Scientist: The target is small ribosomal subunit protein bS20 from Xanthomonadaceae: MANIKSAKKRVKQTVVRNERNTAQRSMLRTAVKKVIKALSIKDIAGAETAFAVAQPILDRFSSRGLIHKNKAARHKSRLTARIKALKTA

The starting antibody Fv, numbered sequentially along each chain, is: VH: QVQLVQSGAEVKKPGSSVKVSCKASGYTFSRYPIEWVRQAPGQGLEWMGIIDPFFEYDDYNQRFKGRVTITADESTSTAYMELSSLRSEDTAVYYCARALSFIDVFAGLWGQGTLVTVSS VL: DIVMTQTPLSLSVTPGQPASISCRSSQSLLSSSGINMLHWYLQKPGQSPQLLIYEGSNRASGVPDRFSGSGSGTDFTLKISRVEAEDVGVYYCMQSYYLHGTFGQGTKLEIK

The predicted pose of the binder on its target:
């Protein structure tokens, strides 16, 4: 009886956790897509604005273990490099 | 010299899957997006999707979402396009293409194409 | 989705004569940065497509100067000042205003 109640609680908690993680990954994907879109039309100001939104999301995901710190740092470095390359073209 | 070399022609049965490879050489693979475009016999060009290894981002034409998976392997400088649940209408030449430059997202260099024939 | 409409769909030209191909988009392709996100490709018989003109009017490397692109916003034109036998193939316009690009339906150019 206690084992059944604990299993139901774990399933419910897993579902809520999965739904939150899915929403957070969609938010990151949307934020990164906005940077890529601005870069694709060579909109420097738009890319900087979109990056300012994406950067705290990357930092938050890193601190919460949804992506590795090295991956988050690499993404930030790569976004910055692409924006810089566009400014010098 | 910059090249994209695709895997060879394939003949497939309806309901199966195909995975076409696109090996890049002569440049830093991870710095340029790769797009996939197909062309049915006697038809025009149809954009299928993109992978941007630089941002670790992939996206698809909604028409193909759910059946198309585009991946990249940086260690082999190879992009892949996998199309599942094949139908006779998927008979086409499949192209990979790289962006013109580091800051562009439109095709500048094309692979030779891969004919996939789906026979019922 | 941005719809790209090419006219004509087929063109038969005497060698040495000019050719003109029109591409119209369902919405403006002029970006906030002042760049037209419109490109032209040629697919010669039995070959992969190749880039001819990018961002409205820039010739790709190795493209002869008899090819030119013009227009802005929704209306674009590819011109060939003097058609040569090697220009035979299908011409496509393509927009990259969205990451999900779209192609025109193609214009087949033949020699009379």
């Amino acid at each position: 009886m206690a084992n059944i109640k604990s299993a139901k609680k774990r399933v419910k908690q897993t579902v809520v956790r999965n739904e939150r993680n899915t929403a957070q990954r969609s938010m990151l994907r949307t934020a990164v897509k906005k940077v890529i879109k601005a870069l694709s039309i060579k909109d420097i100001a738009g890319a900087e604005t979109a990056f300012a939104v994406a950067q705290p999301i990357l930092d938050r995901f890193s601190s919460r273990g949804l992506i590795h710190k090295n991956k988050a740092a690499r993404h930030k470095s790569r976004l910055t490099a692409r924006i810089k390359a566009l400014k010098t073209a | 010299q910059v090249q994209l070399v695709q895997s060879g022609a394939e003949v497939k049965k309806p309901g199966s899957s195909v995975k076409v490879s696109c090996k890049a050489s002569g440049y830093t693979f991870s710095r340029y997006p790769i797009e996939w475009v197909r062309q049915a016999p006697g038809q025009g060009l149809e954009w299928m999707g993109i992978i941007d290894p630089f941002f670790e981002y992939d996206d698809y034409n909604q028409r193909f979402k759910g059946r198309v998976t585009i991946t990249a392997d940086e260690s082999t400088s190879t992009a892949y396009m996998e199309l599942s649940s094949l139908r006779s209408e998927d008979t086409a030449v499949y192209y990979c293409a790289r962006a013109l430059s580091f800051i562009d997202v439109f095709a500048g260099l094309w692979g030779q194409g891969t004919l996939v024939t789906v026979s019922s | 989705d941005i719809v790209m409409t090419q006219t004509p769909l087929s063109l038969s030209v005497t060698p040495g004569q000019p050719a003109s191909i029109s591409c119209r988009s369902s919405q403006s392709l002029l970006s906030s940065s002042g760049i037209n996100m419109l490109h032209w490709y040629l697919q010669k018989p039995g070959q992969s497509p190749q880039l001819l003109i990018y961002e409205g009017s820039n010739r790709a490397s190795g493209v002869p100067d008899r090819f030119s692109g013009s227009g802005s916003g929704t209306d674009f034109t590819l011109k060939i000042s003097r058609v040569e036998a090697e220009d035979v193939g299908v011409y496509y316009c393509m927009q990259s205003y969205y990451l999900h690009g779209t192609f025109g339906q193609g214009t087949k150019l033949e020699i009379k």

Colleague: All structures and binding outcomes here are computed predictions, not assay results.

Scientist: Is binding worse or better with heavy Y57F?

Colleague: Better, in the prediction. Like the tyrosine, heavy Phe57 lies against target Arg29, Lys33 and Ile36, while nearby heavy Phe55 gains a backbone hydrogen bond to target His75 and contact with Arg78. Dropping the hydroxyl may help the loop settle. This becomes the parent for the next round.

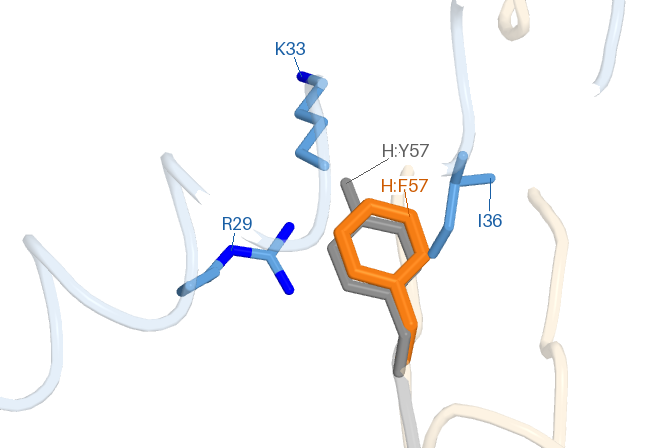
Heavy Y57F beside target Arg29, Lys33 and Ile36, with the old side chain gray, the new one orange and target residues blue. Each close-up shows one of several predicted models, with close polar atoms joined by dashes; only those that persist from model to model count as bonds in the text.

Scientist: Does heavy F57E impair binding?

Colleague: Yes, predicted binding is impaired. Glutamate loses contact with target Lys33, and heavy Phe55 loses target Leu39 and its bond to His75. Despite the positive charges, this patch seems to prefer a ring against its hydrocarbon portions. Heavy Phe57 stays.

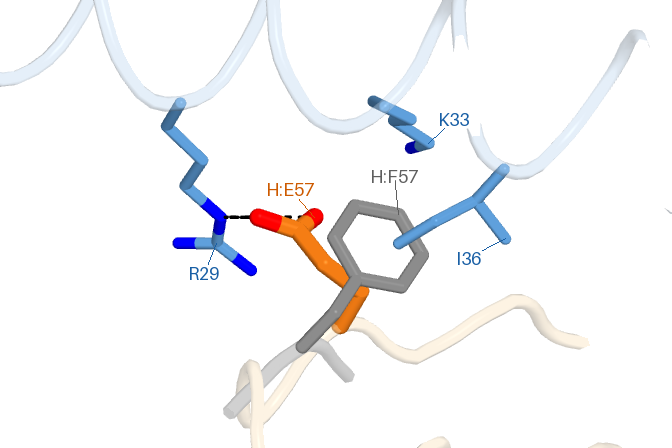
Heavy F57E with target Arg29, Lys33 and Ile36.

Scientist: Can I order heavy F102V without worrying about losing binding?

Colleague: Yes, binding is expected to hold steady. Valine gives up the ring's packing against target Arg82 and Ala85 but keeps the backbone hydrogen bond to Arg82, suggesting the ring is dispensable. With no gain, the parent stays.

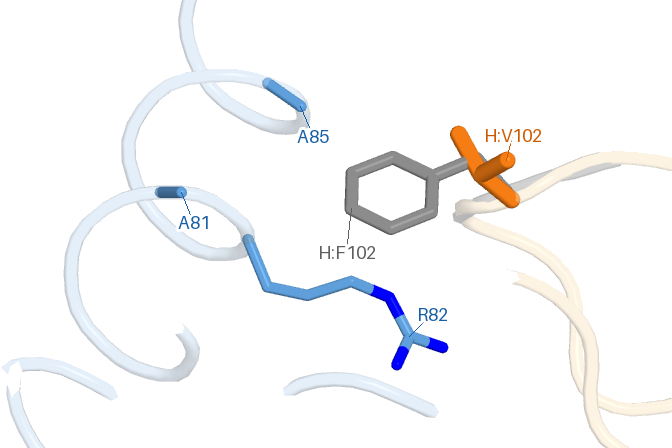
Heavy F102V with target Ala81, Arg82 and Ala85.

Scientist: Is binding worse or better with heavy V105Y + light Y98E?

Colleague: It is predicted to be better. Heavy Val105 touches only target Ser40; tyrosine also reaches Ile36 and Leu39 and hydrogen-bonds to Arg82. Light position 98 just grazes target Lys37 either way. The larger ring plausibly explains the gain, though neither change is tested alone. Both carry forward.

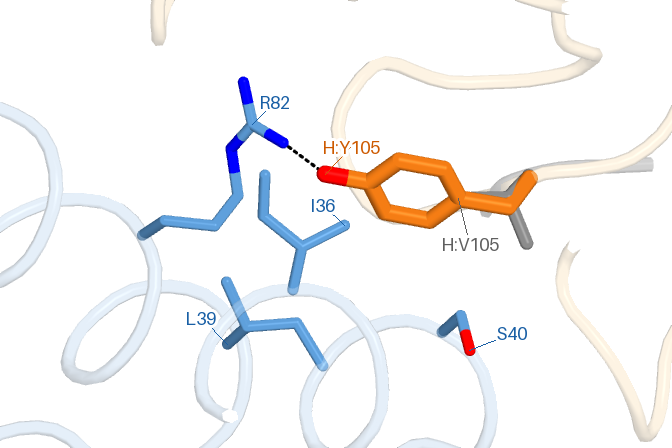
Heavy V105Y with target Ile36, Leu39, Ser40 and Arg82.

Scientist: Does heavy F102P impair binding?

Colleague: No, modelled binding is left intact. Contact with target Ala85 goes, but even proline preserves the backbone bond to Arg82. The parent is retained.

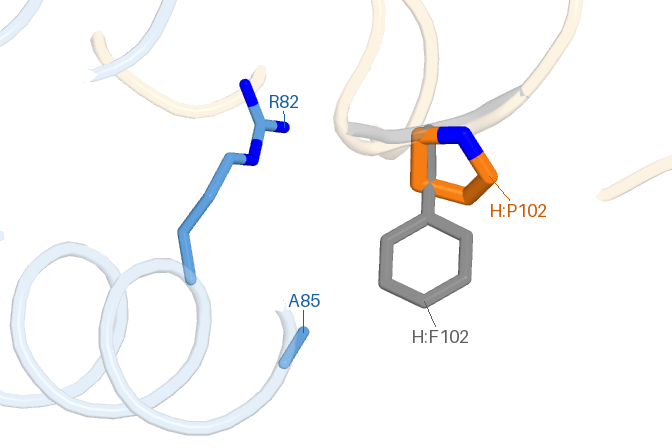
Heavy F102P with target Arg82 and Ala85.

Scientist: Can I order heavy F102W + light L99Y without risking binding?

Colleague: Yes, predicted binding holds steady. Tryptophan keeps the old contacts and adds packing against target Ala81 and Arg82. Tyrosine extends leucine's reach from target Lys33 and Ile36 to Lys37 and Ser40. Losses elsewhere, including heavy Ile103 against target Lys42, may offset this. Neither change is kept.

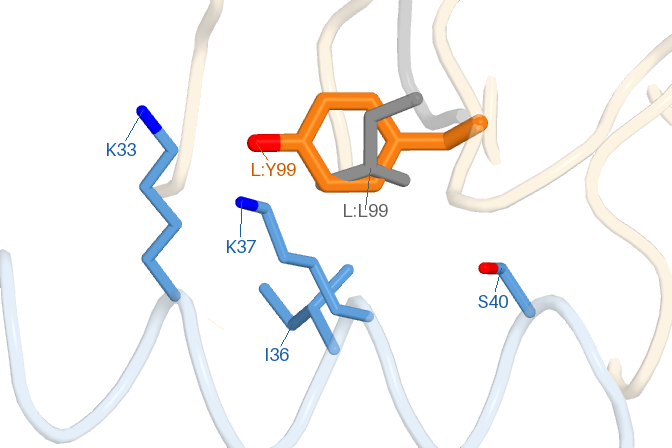
Light L99Y with target Lys33, Ile36, Lys37 and Ser40.

Scientist: Is binding worse or better with light S31A?

Colleague: Neither; the prediction is about the same. Alanine still rests against target Ile41 but lacks serine's hydrogen bond to its backbone, so that bond appears to contribute little. The parent stands.

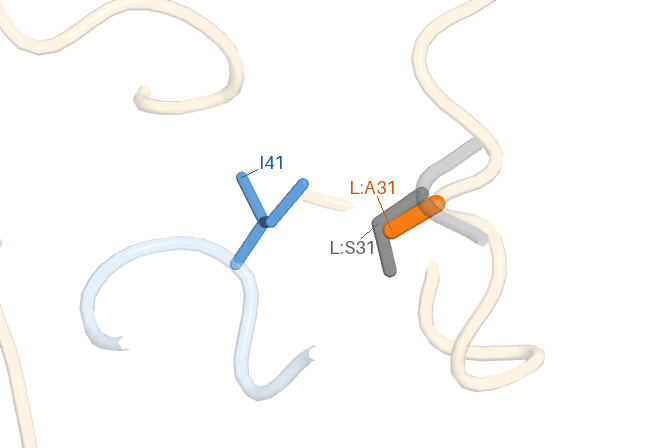
Light S31A with target Ile41.

Scientist: Does heavy R31E + F55Y impair binding?

Colleague: Yes, computed binding is weaker, so both are dropped. Heavy position 31 keeps its backbone bond to target Arg82. Heavy Tyr55 retains phenylalanine's packing partners but trades the bond to target His75 for one to the Arg78 backbone. A hydroxyl may fit this largely hydrophobic spot poorly, although either change could be responsible.

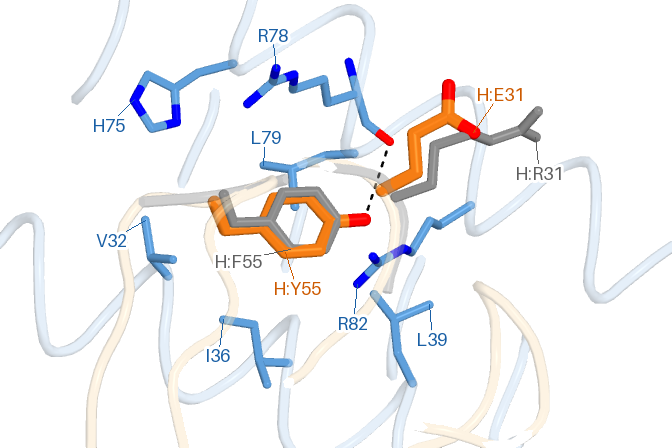
Heavy R31E + F55Y with target Ile36, Leu39, His75, Arg78, Leu79 and Arg82.

Scientist: Can I order light Y97N and still keep binding?

Colleague: Yes, it is expected to hold. Both residues hydrogen-bond to target Lys37 through their backbone, which needs no ring. The parent is unchanged.

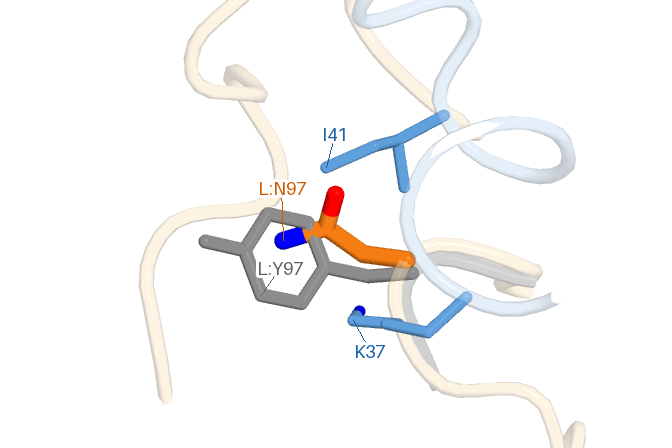
Light Y97N with target Lys37 and Ile41.

Scientist: Is binding worse or better with light S31F + S33T?

Colleague: Neither, as modelled. Both serines' bonds to the target Ile41 backbone disappear, as does light Ser32's bond to target Asp43. Threonine makes no lasting contact, while phenylalanine lies against Ile41 and Asp43, perhaps compensating. The pair is set aside.

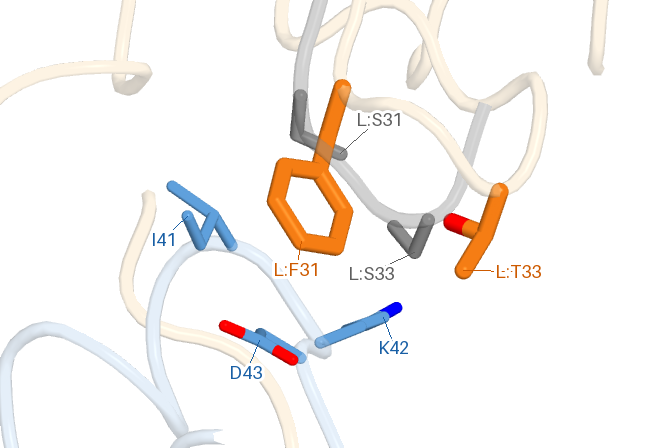
Light S31F + S33T with target Ile41, Lys42 and Asp43.

Scientist: Does heavy I103Y + light L99F impair binding?

Colleague: Yes, predicted binding drops. Heavy position 103 keeps target Leu86 but exchanges Lys42 for Ala89; light position 99 keeps target Ile36 but exchanges Lys33 for Ser40. The aliphatic residues may fit better along those lysines, though this round cannot separate the changes. The parent keeps both originals.

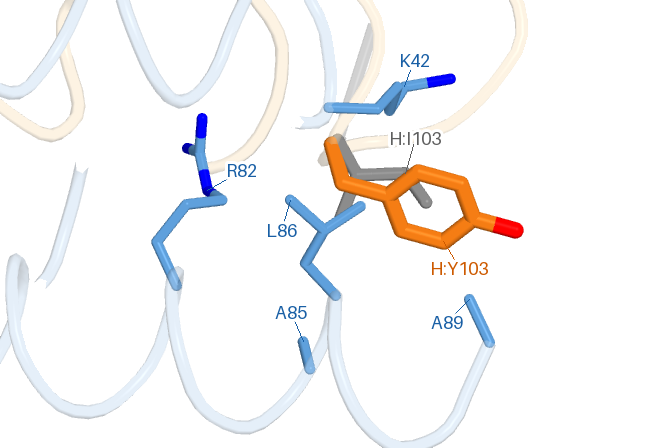
Heavy I103Y with target Lys42, Arg82, Ala85, Leu86 and Ala89.

Scientist: Can I order light S32E + E98W without losing binding?

Colleague: Yes, computed binding stays about level. Light Glu32 replaces a hydrogen bond to target Asp43 with a nearby like charge, while light Trp98 turns a glancing contact into packing against target Lys37 and Ile41. Repulsion and added packing may cancel. Neither carries forward.

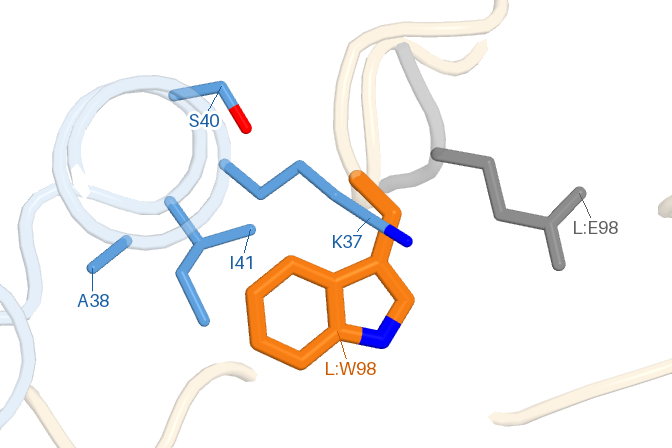
Light E98W with target Lys37, Ala38, Ser40 and Ile41.

Scientist: Is binding worse or better with heavy F55L?

Colleague: Better, according to the prediction. Leucine loses target Leu39 but keeps Ile36, Arg78, Leu79, Arg82 and the backbone bond to His75. Neighbouring heavy Phe54 gains target Ala81. A smaller hydrophobic residue may sit more comfortably between these helices. This is the new parent.

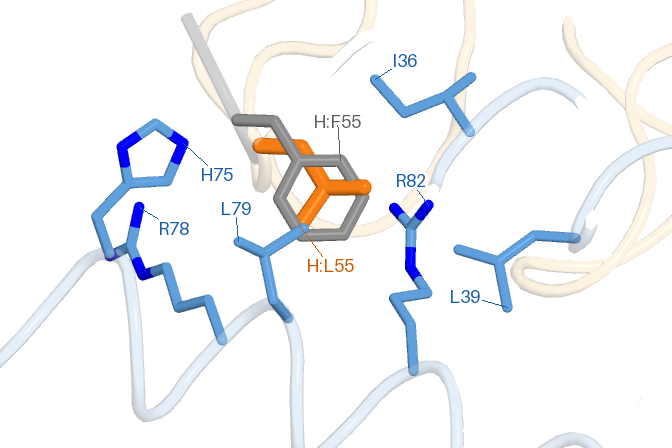
Heavy F55L with target Ile36, Leu39, His75, Arg78, Leu79 and Arg82.

Scientist: Does heavy L55V impair binding?

Colleague: No, predicted binding remains intact. Valine no longer reaches target Arg82 but preserves leucine's other contacts, consistent with a compact aliphatic residue being enough. The parent keeps leucine.

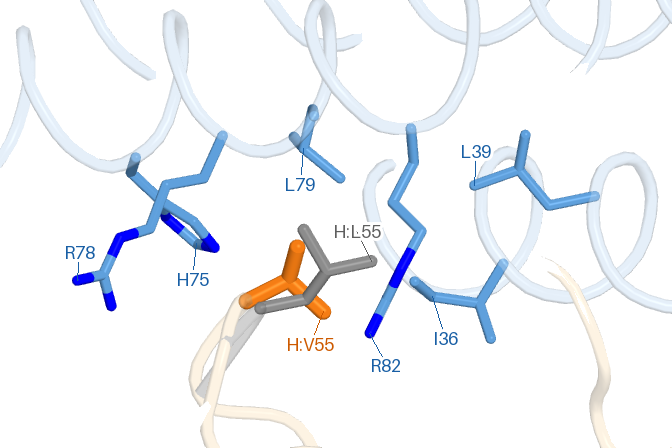
Heavy L55V with target Ile36, Leu39, His75, Arg78, Leu79 and Arg82.

Scientist: Can I order heavy D58Y + F102Y without worrying about binding?

Colleague: Yes, binding is expected to stay much the same. Heavy position 58 loses its salt bridge to target Arg29 but keeps the backbone bond, and heavy Phe57 slips off that arginine. Heavy Tyr102 reproduces phenylalanine's contacts. The contacts don't explain why the losses cost so little. Neither change is adopted.

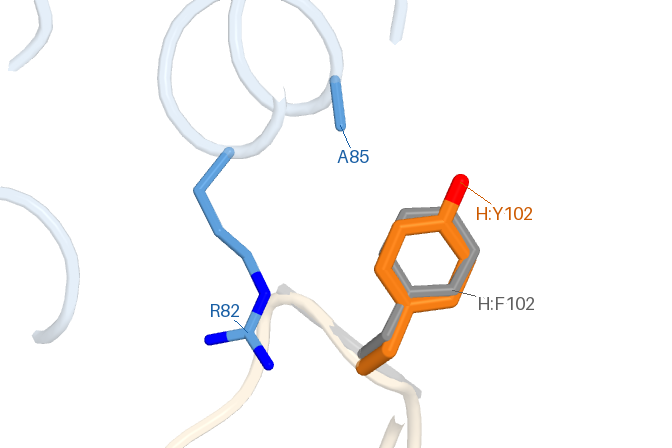
Heavy F102Y with target Arg82 and Ala85.

Scientist: Which design ranks best overall?

Colleague: The one carrying heavy F55L + Y57F + V105Y and light Y98E, predicted to bind far better than the start: VH: QVQLVQSGAEVKKPGSSVKVSCKASGYTFSRYPIEWVRQAPGQGLEWMGIIDPFLEFDDYNQRFKGRVTITADESTSTAYMELSSLRSEDTAVYYCARALSFIDYFAGLWGQGTLVTVSS VL: DIVMTQTPLSLSVTPGQPASISCRSSQSLLSSSGINMLHWYLQKPGQSPQLLIYEGSNRASGVPDRFSGSGSGTDFTLKISRVEAEDVGVYYCMQSYELHGTFGQGTKLEIK

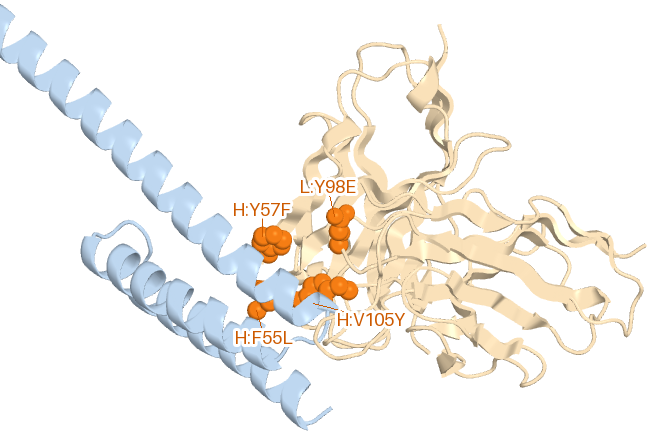
The whole final complex, with the target pale blue, the binder pale orange and side chains that differ from the start as orange spheres.

Scientist: What does this target want from a binder?

Colleague: The predictions favor well-fitted hydrophobic packing around target Ile36, Leu39 and Leu79: leucine or valine at heavy 55, phenylalanine at heavy 57, and probably tyrosine at heavy 105, whose gain comes together with light Glu98.

Acidic residues surround that core. Heavy Asp52 pairs with target Arg82, heavy Glu56 with target Lys71 and Arg74, heavy Asp59 with target Arg29 and Lys33, and heavy Asp104 and light Glu55 with target Lys42, though no round changes them. Heavy 102 and light 97 bond through their backbones and tolerate the substitutions tried, and light 31 to 33 are also permissive.

The predictions disfavor glutamate at heavy 57, however basic its surroundings, along with the pairs heavy R31E + F55Y and heavy I103Y + light L99F. Added bulk at the edges brings no clear predicted benefit.